Tuning a minibinder against Treponema Prp

The target is the ribosomal processing cysteine protease Prp from Treponema.

Target sequence: MLLEVGDRGQFLSAVASGHAARGTRGGDVVCAAVSVLLRTAVLGLERLGPQIEAADRGFLSFRVGGCPDSALALLCFTAEFLERGLRTLMQEYPSSVHLCVRRGVVCA

Starting minibinder: SNYYADDALEALAENGSGSKEEVLESLKEFFELIKKANSKLGQILVLIYRFFKFVNPDDDELLEKIKELIIAAEEAQDDDD

Computed backbone of the complex, before any changes:
């Protein structure tokens, strides 16, 4: 999972790629956790019109096009929410989830 | 199509935004899997509650349903009072 965060901590994009190994203990709960975290973020950002792209099996990308001043708090909260949720998941299932966070990404 | 969470992600992408009902259904599935795996991931339910409290604090029905799942998850963790 790649999470891109802007200079002010605002959510910019999330890219989920690859699949947890489906034969490991807890693999189903890992996939359910990732799914519900992403569904939650998409619903919370819906008024910003996030661009969602599914390229094939095991790839989803969603991003926001801009960060108006009125959305800064929402986007910051969303970035922290996703990072904390995914790190909680990694603590219990470290071999099933990999998170990369890119910070300071220049926002258009 | 895929038999793991990726199908849910693809369906979300094809349908645009998720609905509250789809999120609640995903939460219920996640809750059941937490119980089955005897997992400590109940903290994620709390994070989701806080997220919706911030984003949509006026949706009392959604918040109450999530709170019920949090309480049920805590009670299922070896507390049968």
């Amino acid at each position: 999972m790649l999470l891109e965060v802007g200079d002010r901590g605002q959510f910019l994009s999330a890219v989920a790629s690859g699949h947890a190994a489906r034969g490991t203990r807890g693999g189903d709960v890992v996939c359910a956790a990732v799914s519900v975290l992403l569904r939650t973020a998409v619903l919370g950002l819906e008024r910003l019109g996030p661009q969602i792209e599914a390229a094939d099996r095991g790839f989803l990308s969603f991003r926001v096009g801009g960060c108006p001043d009125s959305a800064l708090a929402l986007l910051c909260f969303t970035a922290e929410f996703l990072e904390r949720g995914l790190r909680t998941l990694m603590q219990e299932y470290p071999s099933s989830v990999h998170l990369c966070v890119r910070r300071g990404v220049v926002c258009a | 199509s895929n038999y793991y969470a990726d199908d849910a992600l693809e369906a979300l992408a094809e349908n645009g935004s998720g609905s509250k009902e789809e999120v609640l259904e995903s939460l219920k599935e996640f809750f059941e899997l937490i119980k089955k795996a005897n997992s400590k991931l109940g903290q994620i339910l709390v994070l989701i509650y806080r997220f919706f409290k911030f984003v949509n604090p006026d949706d009392d029905e959604l918040l109450e349903k999530i709170k019920e799942l949090i309480i049920a998850a805590e009670e299922a963790q070896d507390d049968d009072d």

All the structures and binding effects described here, however plausible, are computed predictions rather than measurements.

1. The first step, D6Y+F30R, sharply decreases predicted affinity. In the starting binder, Asp6 only grazes the target, while Phe30 rests on a helical patch formed by the target's Val29, Ala32, Ala33 and Val36. The variant cannot be placed reliably, so there are no new contacts to inspect. A charged arginine probably suits that nonpolar patch poorly, though the tyrosine may share the blame. The starting sequence remains the working design.

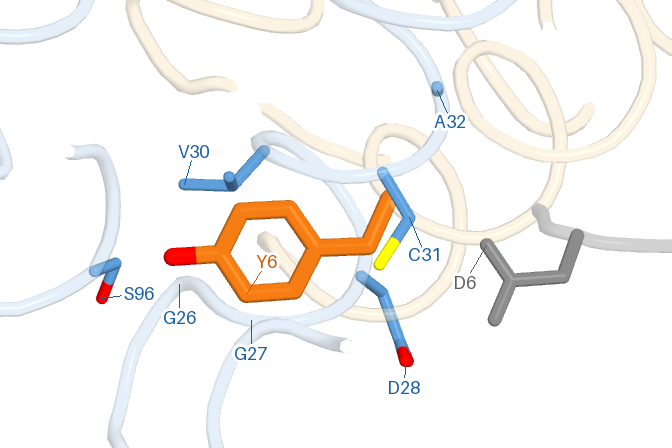
D6Y with the variant overlaid on the earlier pose, showing the old side chain in gray, the new one in orange, and target residues including Asp28, Cys31 and Ala32 in blue. Here and below, any dashes link polar atoms that lie close in one sampled model; only those that persist from model to model count as bonds in the text.

2. F30I+F54M is inferior by the score and is dropped. The binder's Ile30 keeps the target's Ala32, Ala33 and Val36 but no longer reaches Val29. On the binder's third helix, Phe54 covers the target's Ala73, Leu74 and Phe77, whereas methionine meets only Phe77. Both replacements are hydrophobic, which suggests that the breadth of a ring matters at one site or both.

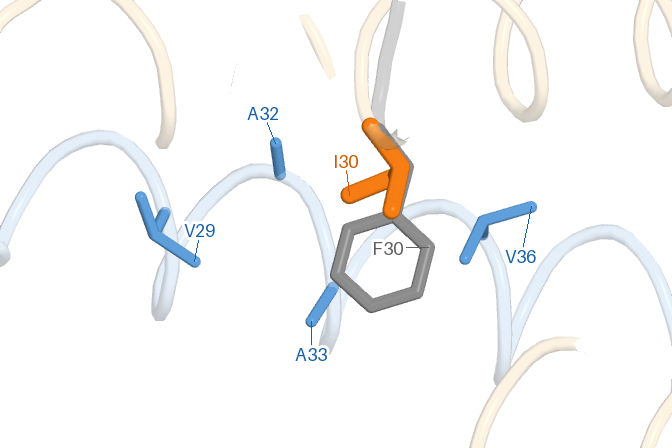
F30I beside the target's Val29, Ala32, Ala33 and Val36.

3. With G18M+A37H, predicted affinity increases, and both mutations enter the working design. The original glycine and alanine hardly reach the target. Met18 now extends from a binder loop onto the target's Arg39, Val42 and Leu43, while His37 lies against the target's Asp28 and Val29 and hydrogen bonds to the aspartate. The binder's Lys36 also gains a salt bridge to Asp28. The added nonpolar packing, the polar pairing or both could explain the gain.

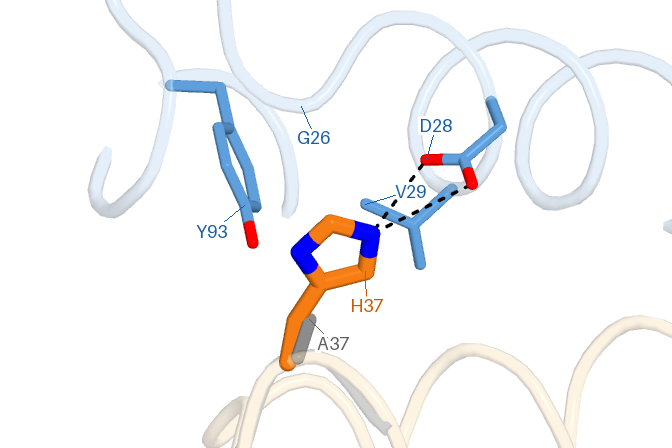
A37H with the target's Gly26, Asp28, Val29 and Tyr93.

4. Predicted affinity decreases with F30Y+F52Y, so neither is kept. Each tyrosine touches the same target residues as the phenylalanine it replaces: the patch from Val29 to Val36 for binder position 30, and Thr40 and Leu43 for position 52. These contacts do not explain the loss. One possibility is that a hydroxyl gives up water without finding a hydrogen bond on the target.

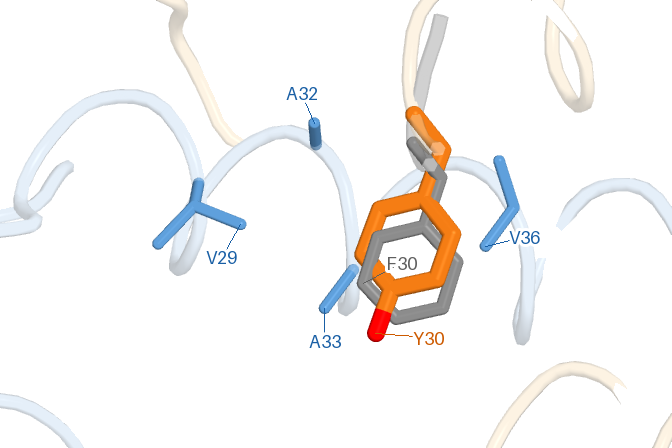
F30Y against the target's Val29, Ala32, Ala33 and Val36.

5. S26G+F52L is superior by the score and becomes the working design. Locally, the binder loses contact: Gly26 gives up serine's packing on the target's Val36 and its hydrogen bond to Arg39, and Leu52 keeps the target's Thr40 but not Leu43. The gains appear in the binder's N-terminal loop, where Tyr3 meets the target's Arg57, and Tyr4 meets the target's His19 and pairs backbones with Gly18. Smaller side chains may let the binder settle so that this loop fits better.

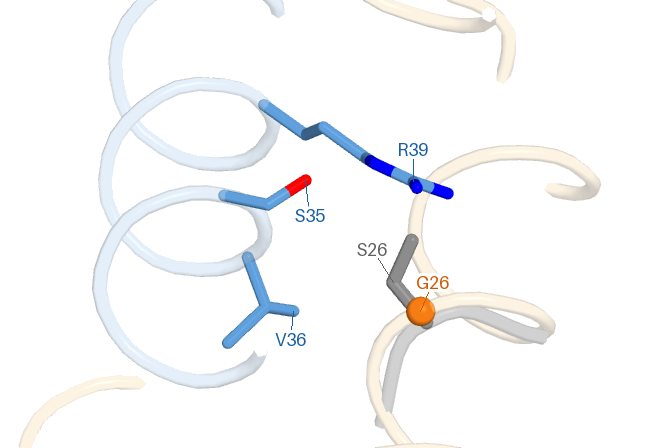
S26G near the target's Ser35, Val36 and Arg39.

6. D6S+G26I brings a large decrease in predicted affinity and is discarded. In the working design, Asp6 hydrogen bonds to the target's Ser35 and forms a salt bridge with Arg39; serine does neither. The binder's Ile26 adds packing on the target's Val36 and Arg39, but its Asn2 and Tyr3 lose contacts. The missing charge, crowding at position 26 or both may unseat the N-terminal loop.

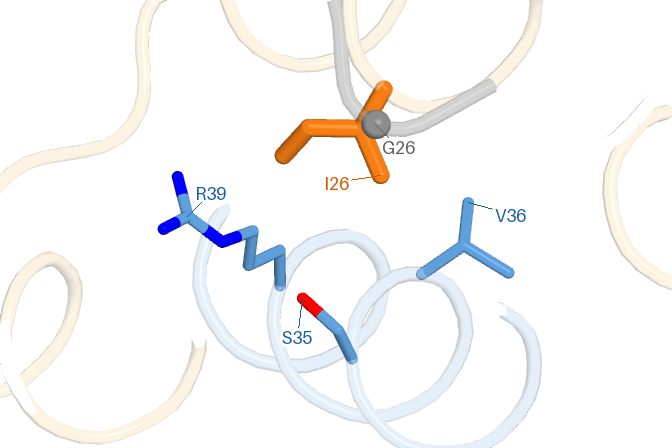
G26I alongside the target's Ser35, Val36 and Arg39.

7. The next step, D6I+M18S, is inferior by the score, leaving the working design as it is. The binder's Ile6 lies on the target's Gly58 and cannot reproduce aspartate's polar links to Ser35 and Arg39. Binder Ser18 still touches the target's Val42 and Leu43, trading methionine's packing on Arg39 for a hydrogen bond to its backbone. That bond apparently does not make up for what the pair removes.

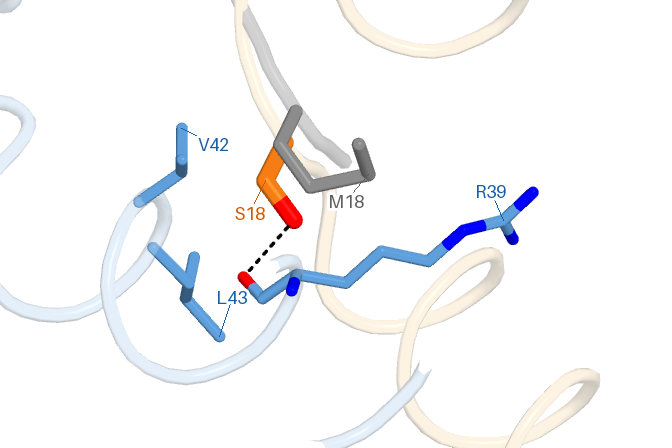
M18S with the target's Arg39, Val42 and Leu43.

8. A8G+L12N decreases predicted affinity and is set aside. The binder's Leu12 sits against the target's Val42 and Ile52, a nonpolar surface that asparagine only brushes at Ile52. Binder Gly8 loses even alanine's faint contact with the target's Arg39. Both new residues also favor helices less than the old ones, so a less stable first helix may add to the cost.

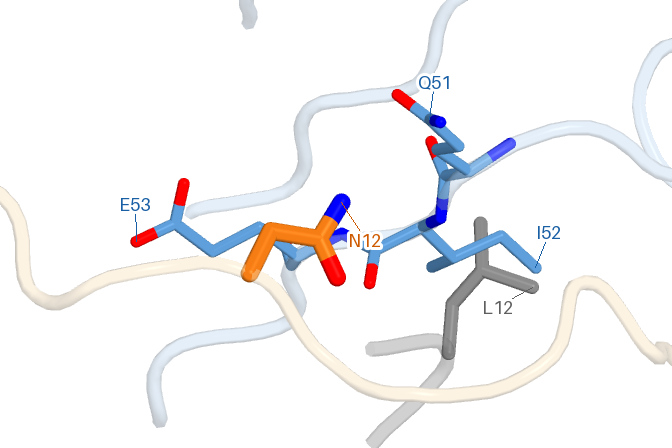
L12N near the target's Gln51, Ile52 and Glu53, with the old binder overlaid on the new pose.

9. By the score, L9I+M18G is inferior, and the working design stands. The binder's Leu9 fits among the target's Ser35, Leu38, Arg39 and Leu60, but isoleucine, which branches closer to the backbone, retains only Leu60. Returning binder position 18 to glycine also removes the packing that methionine brought in step 3. Either loss could account for the result.

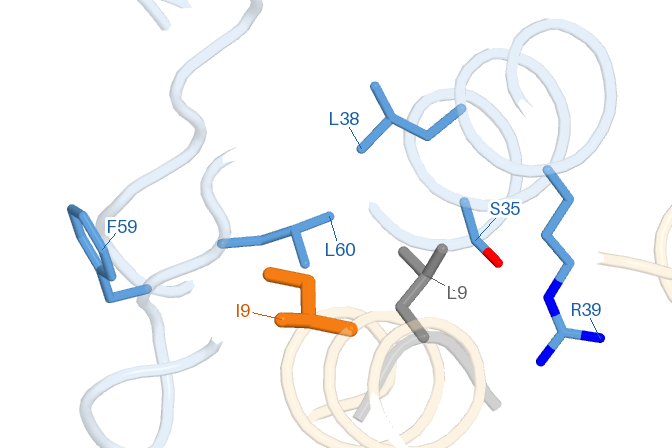
L9I among the target's Ser35, Leu38, Arg39, Phe59 and Leu60.

10. F51Y+L62I leaves predicted affinity about level and is not adopted. The binder's Phe51 nestles between target helices, touching Thr40, Ala41, Gly44, Leu74, Phe77, Thr78 and Phe81. Tyrosine keeps all of these and adds a hydrogen bond to Thr78, which may just repay the cost of burying its hydroxyl. Binder position 62 only skims the target's Leu43 with either side chain.

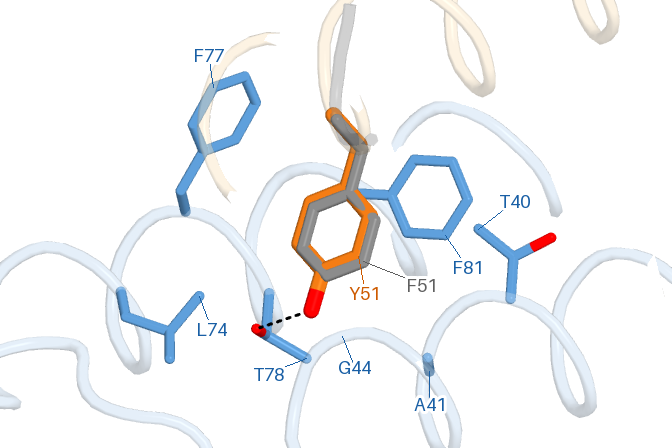
F51Y surrounded by target residues including Thr40, Phe77, Thr78 and Phe81.

11. Predicted affinity decreases for Y3S+Y4P, so both tyrosines stay. The binder's Tyr3 lies on the target's His19, Arg57 and Gly58. Its Tyr4 contacts the target's Gly18, His19, Cys31, Val34 and Val97, with hydrogen bonds to the backbones of Gly18 and Ser96. Serine makes only glancing contact, and proline makes none that lasts. Proline lacks both the aromatic ring and a backbone NH, which plausibly makes it a poor substitute here.

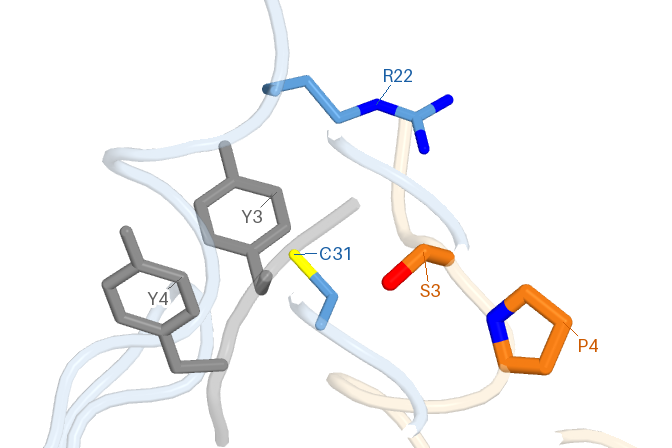
Y3S+Y4P with the target's Arg22 and Cys31, the old binder superimposed on the new pose.

12. Y4S+A5V is inferior by the score and goes no further. The binder's Ser4 has no stable hold on the target, although it retains a backbone NH, hinting that the tyrosine side chain helps hold the backbone in place. At binder position 5, alanine rests on the target's Gly58, Phe59 and Leu60, whereas valine sits at Cys31 and Ser35. The loop appears to have slipped from its site.

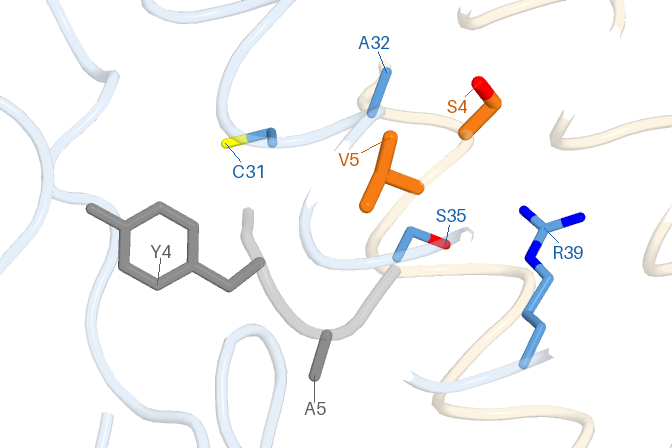
Y4S+A5V near the target's Cys31, Ala32, Ser35 and Arg39, with the old binder overlaid on the new pose.

13. With A5F+F30M, predicted affinity decreases, and neither mutation is carried forward. The binder's Phe5 keeps alanine's partners and adds the target's Ala16, yet neighboring Asn2 and Tyr3 lose contacts. Binder Met30 holds the target's Ala33 and Val36 but lets go of Val29 and Ala32. A disturbed loop or thinner coverage of that patch may outweigh what the new ring adds.

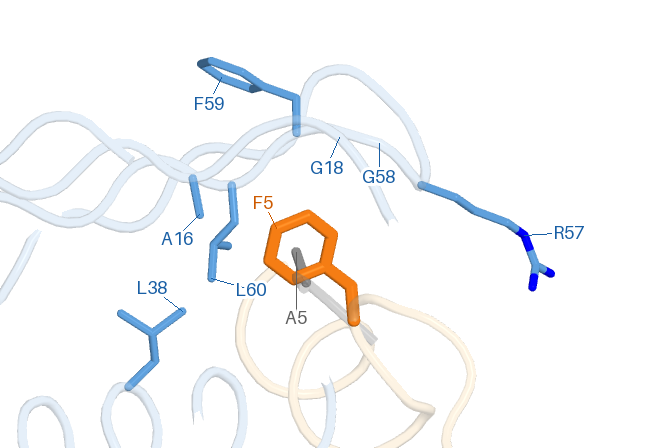
A5F beside target residues including Ala16, Gly58, Phe59 and Leu60.

14. Y3Q+D6W proves inferior by the score and is rejected. The binder's Trp6 spreads over the target's Ala16, Ser17, Gly18, Gly58 and Phe59, abandoning aspartate's links to Ser35 and Arg39. Binder Gln3 scarcely reaches the target's Arg57, and binder Tyr4 loses its backbone bond to the target's Gly18. The tryptophan may be competing with its own loop for the same surface.

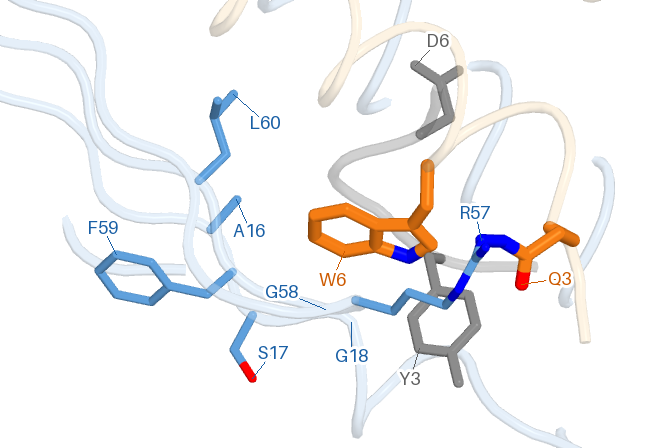
Y3Q+D6W with target residues including Ala16, Ser17, Gly18, Arg57 and Phe59.

15. L12P+F54E decreases predicted affinity, so the working design is retained. The binder's Pro12 loses leucine's hold on the target's Val42 and Ile52, and may distort the first helix. Binder Glu54 brings a charge to a nonpolar patch, keeping the target's Phe77 but losing Ala73 and Leu74. The binder as a whole shifts, and some N-terminal contacts disappear as well.

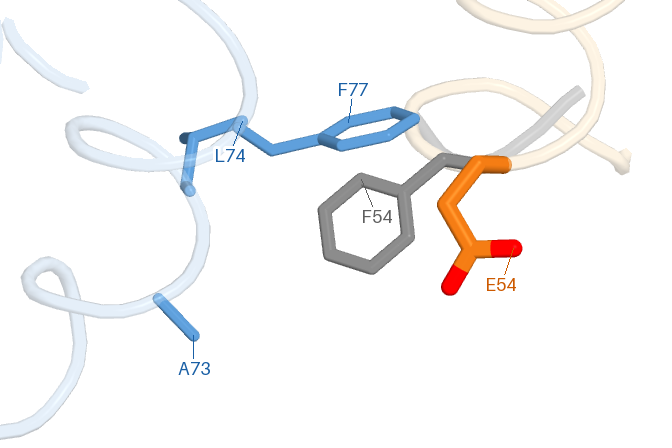
F54E facing the target's Ala73, Leu74 and Phe77.

16. A8K+F51Y is roughly tied with the working design by the score and does not replace it. The binder's Tyr51 again hydrogen bonds to the target's Thr78. Binder Lys8 lies against the target's Arg39, though like charges may offset that packing, and the binder's Ser39 loses its hydrogen bond to the target's Glu92. Together with step 10, this suggests that position 51 accepts either ring.

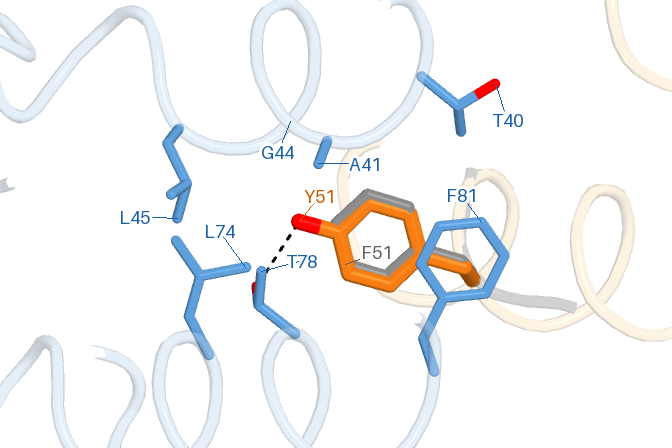
F51Y amid target residues including Gly44, Leu74, Thr78 and Phe81.

17. Predicted affinity is essentially unchanged by E10I+K20S, and the pair is not kept. The binder's Glu10 only skirts the target's Ala55, Asp56 and Arg57, while isoleucine finds a contact with Ala54. Shortening binder Lys20 to serine gives up most of its contact with the target's Leu43. These positions may contribute little, or the gain and loss may cancel.

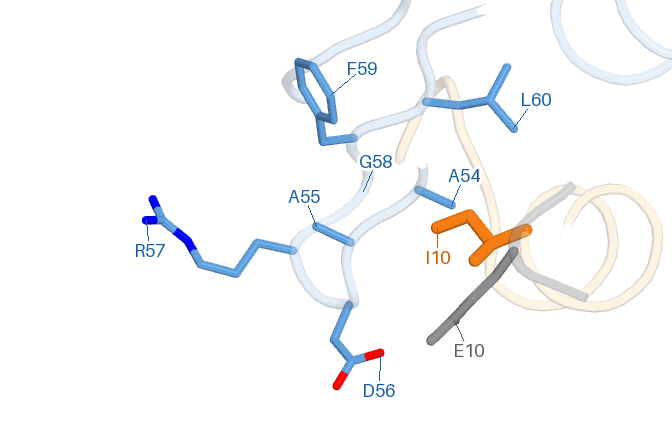
E10I next to the target stretch from Ala54 to Leu60.

18. Y4S+L33K is far inferior by the score and is discarded. As in step 12, serine forfeits the packing and hydrogen bonds of the binder's Tyr4, and nearby loop contacts go too. Binder Lys33 touches the target's Asp28 and Val29 just as leucine does, with no salt bridge to the aspartate. Losing Tyr4 is a likely cause, but the contacts do not show why this drop is larger than in step 12.

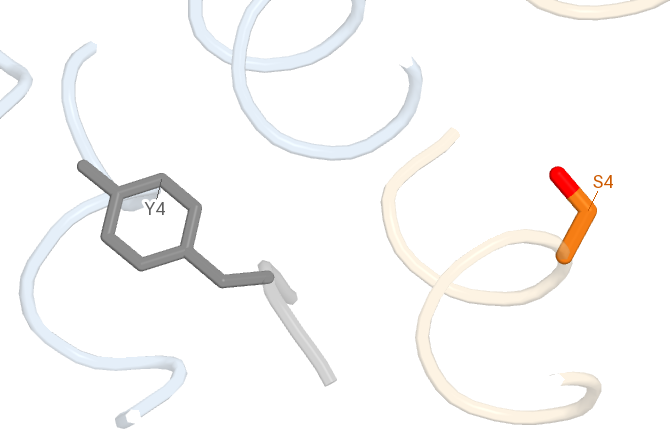
Y4S with the old binder overlaid on the new pose and no target residue near enough to draw.

The best design overall is the working design from step 5. It carries G18M+S26G+A37H+F52L, has higher predicted affinity than the start, and its interface is modelled with confidence.

Final minibinder: SNYYADDALEALAENGSMSKEEVLEGLKEFFELIKKHNSKLGQILVLIYRFLKFVNPDDDELLEKIKELIIAAEEAQDDDD

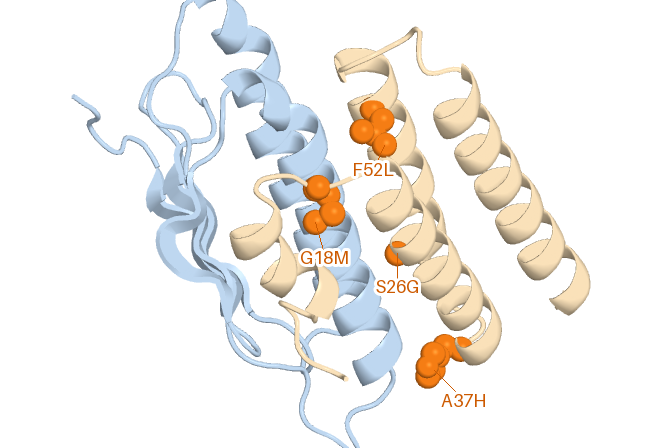
The final complex, with the target in pale blue, the binder in pale orange and the side chains that differ from the start as orange spheres.

What does Prp want from a binder? Every step changes a pair of residues, so preferences at single positions are inferences. The predictions favor a hydrophobic face on the binder's second and third helices: phenylalanine at 30 over the target's Val29 to Val36 patch, phenylalanine or tyrosine at 51 between the target's helices, and phenylalanine at 54 by the target's Leu74 and Phe77. The binder's Leu41, Ile44, Leu47 and Ile48 extend this face, although no step tests them.

They also favor a closely seated N-terminal loop, with tyrosines at 3 and 4, a small alanine at 5, and aspartate at 6 to pair with the target's Arg39. Leucines at binder positions 9 and 12 and methionine at 18 cover the target surface around Leu38 and Val42. Histidine at 37 offers a polar partner for the target's Asp28, while glycine at 26 and leucine at 52 are favored together.

The predictions disfavor variants that put a charge at binder position 30 or 54, strip the ring from Tyr4, remove the charge of Asp6, add bulk at 26, or place asparagine or proline at 12. Extra contact at a mutated residue is no guarantee of higher predicted affinity, especially when the N-terminal loop loosens in exchange.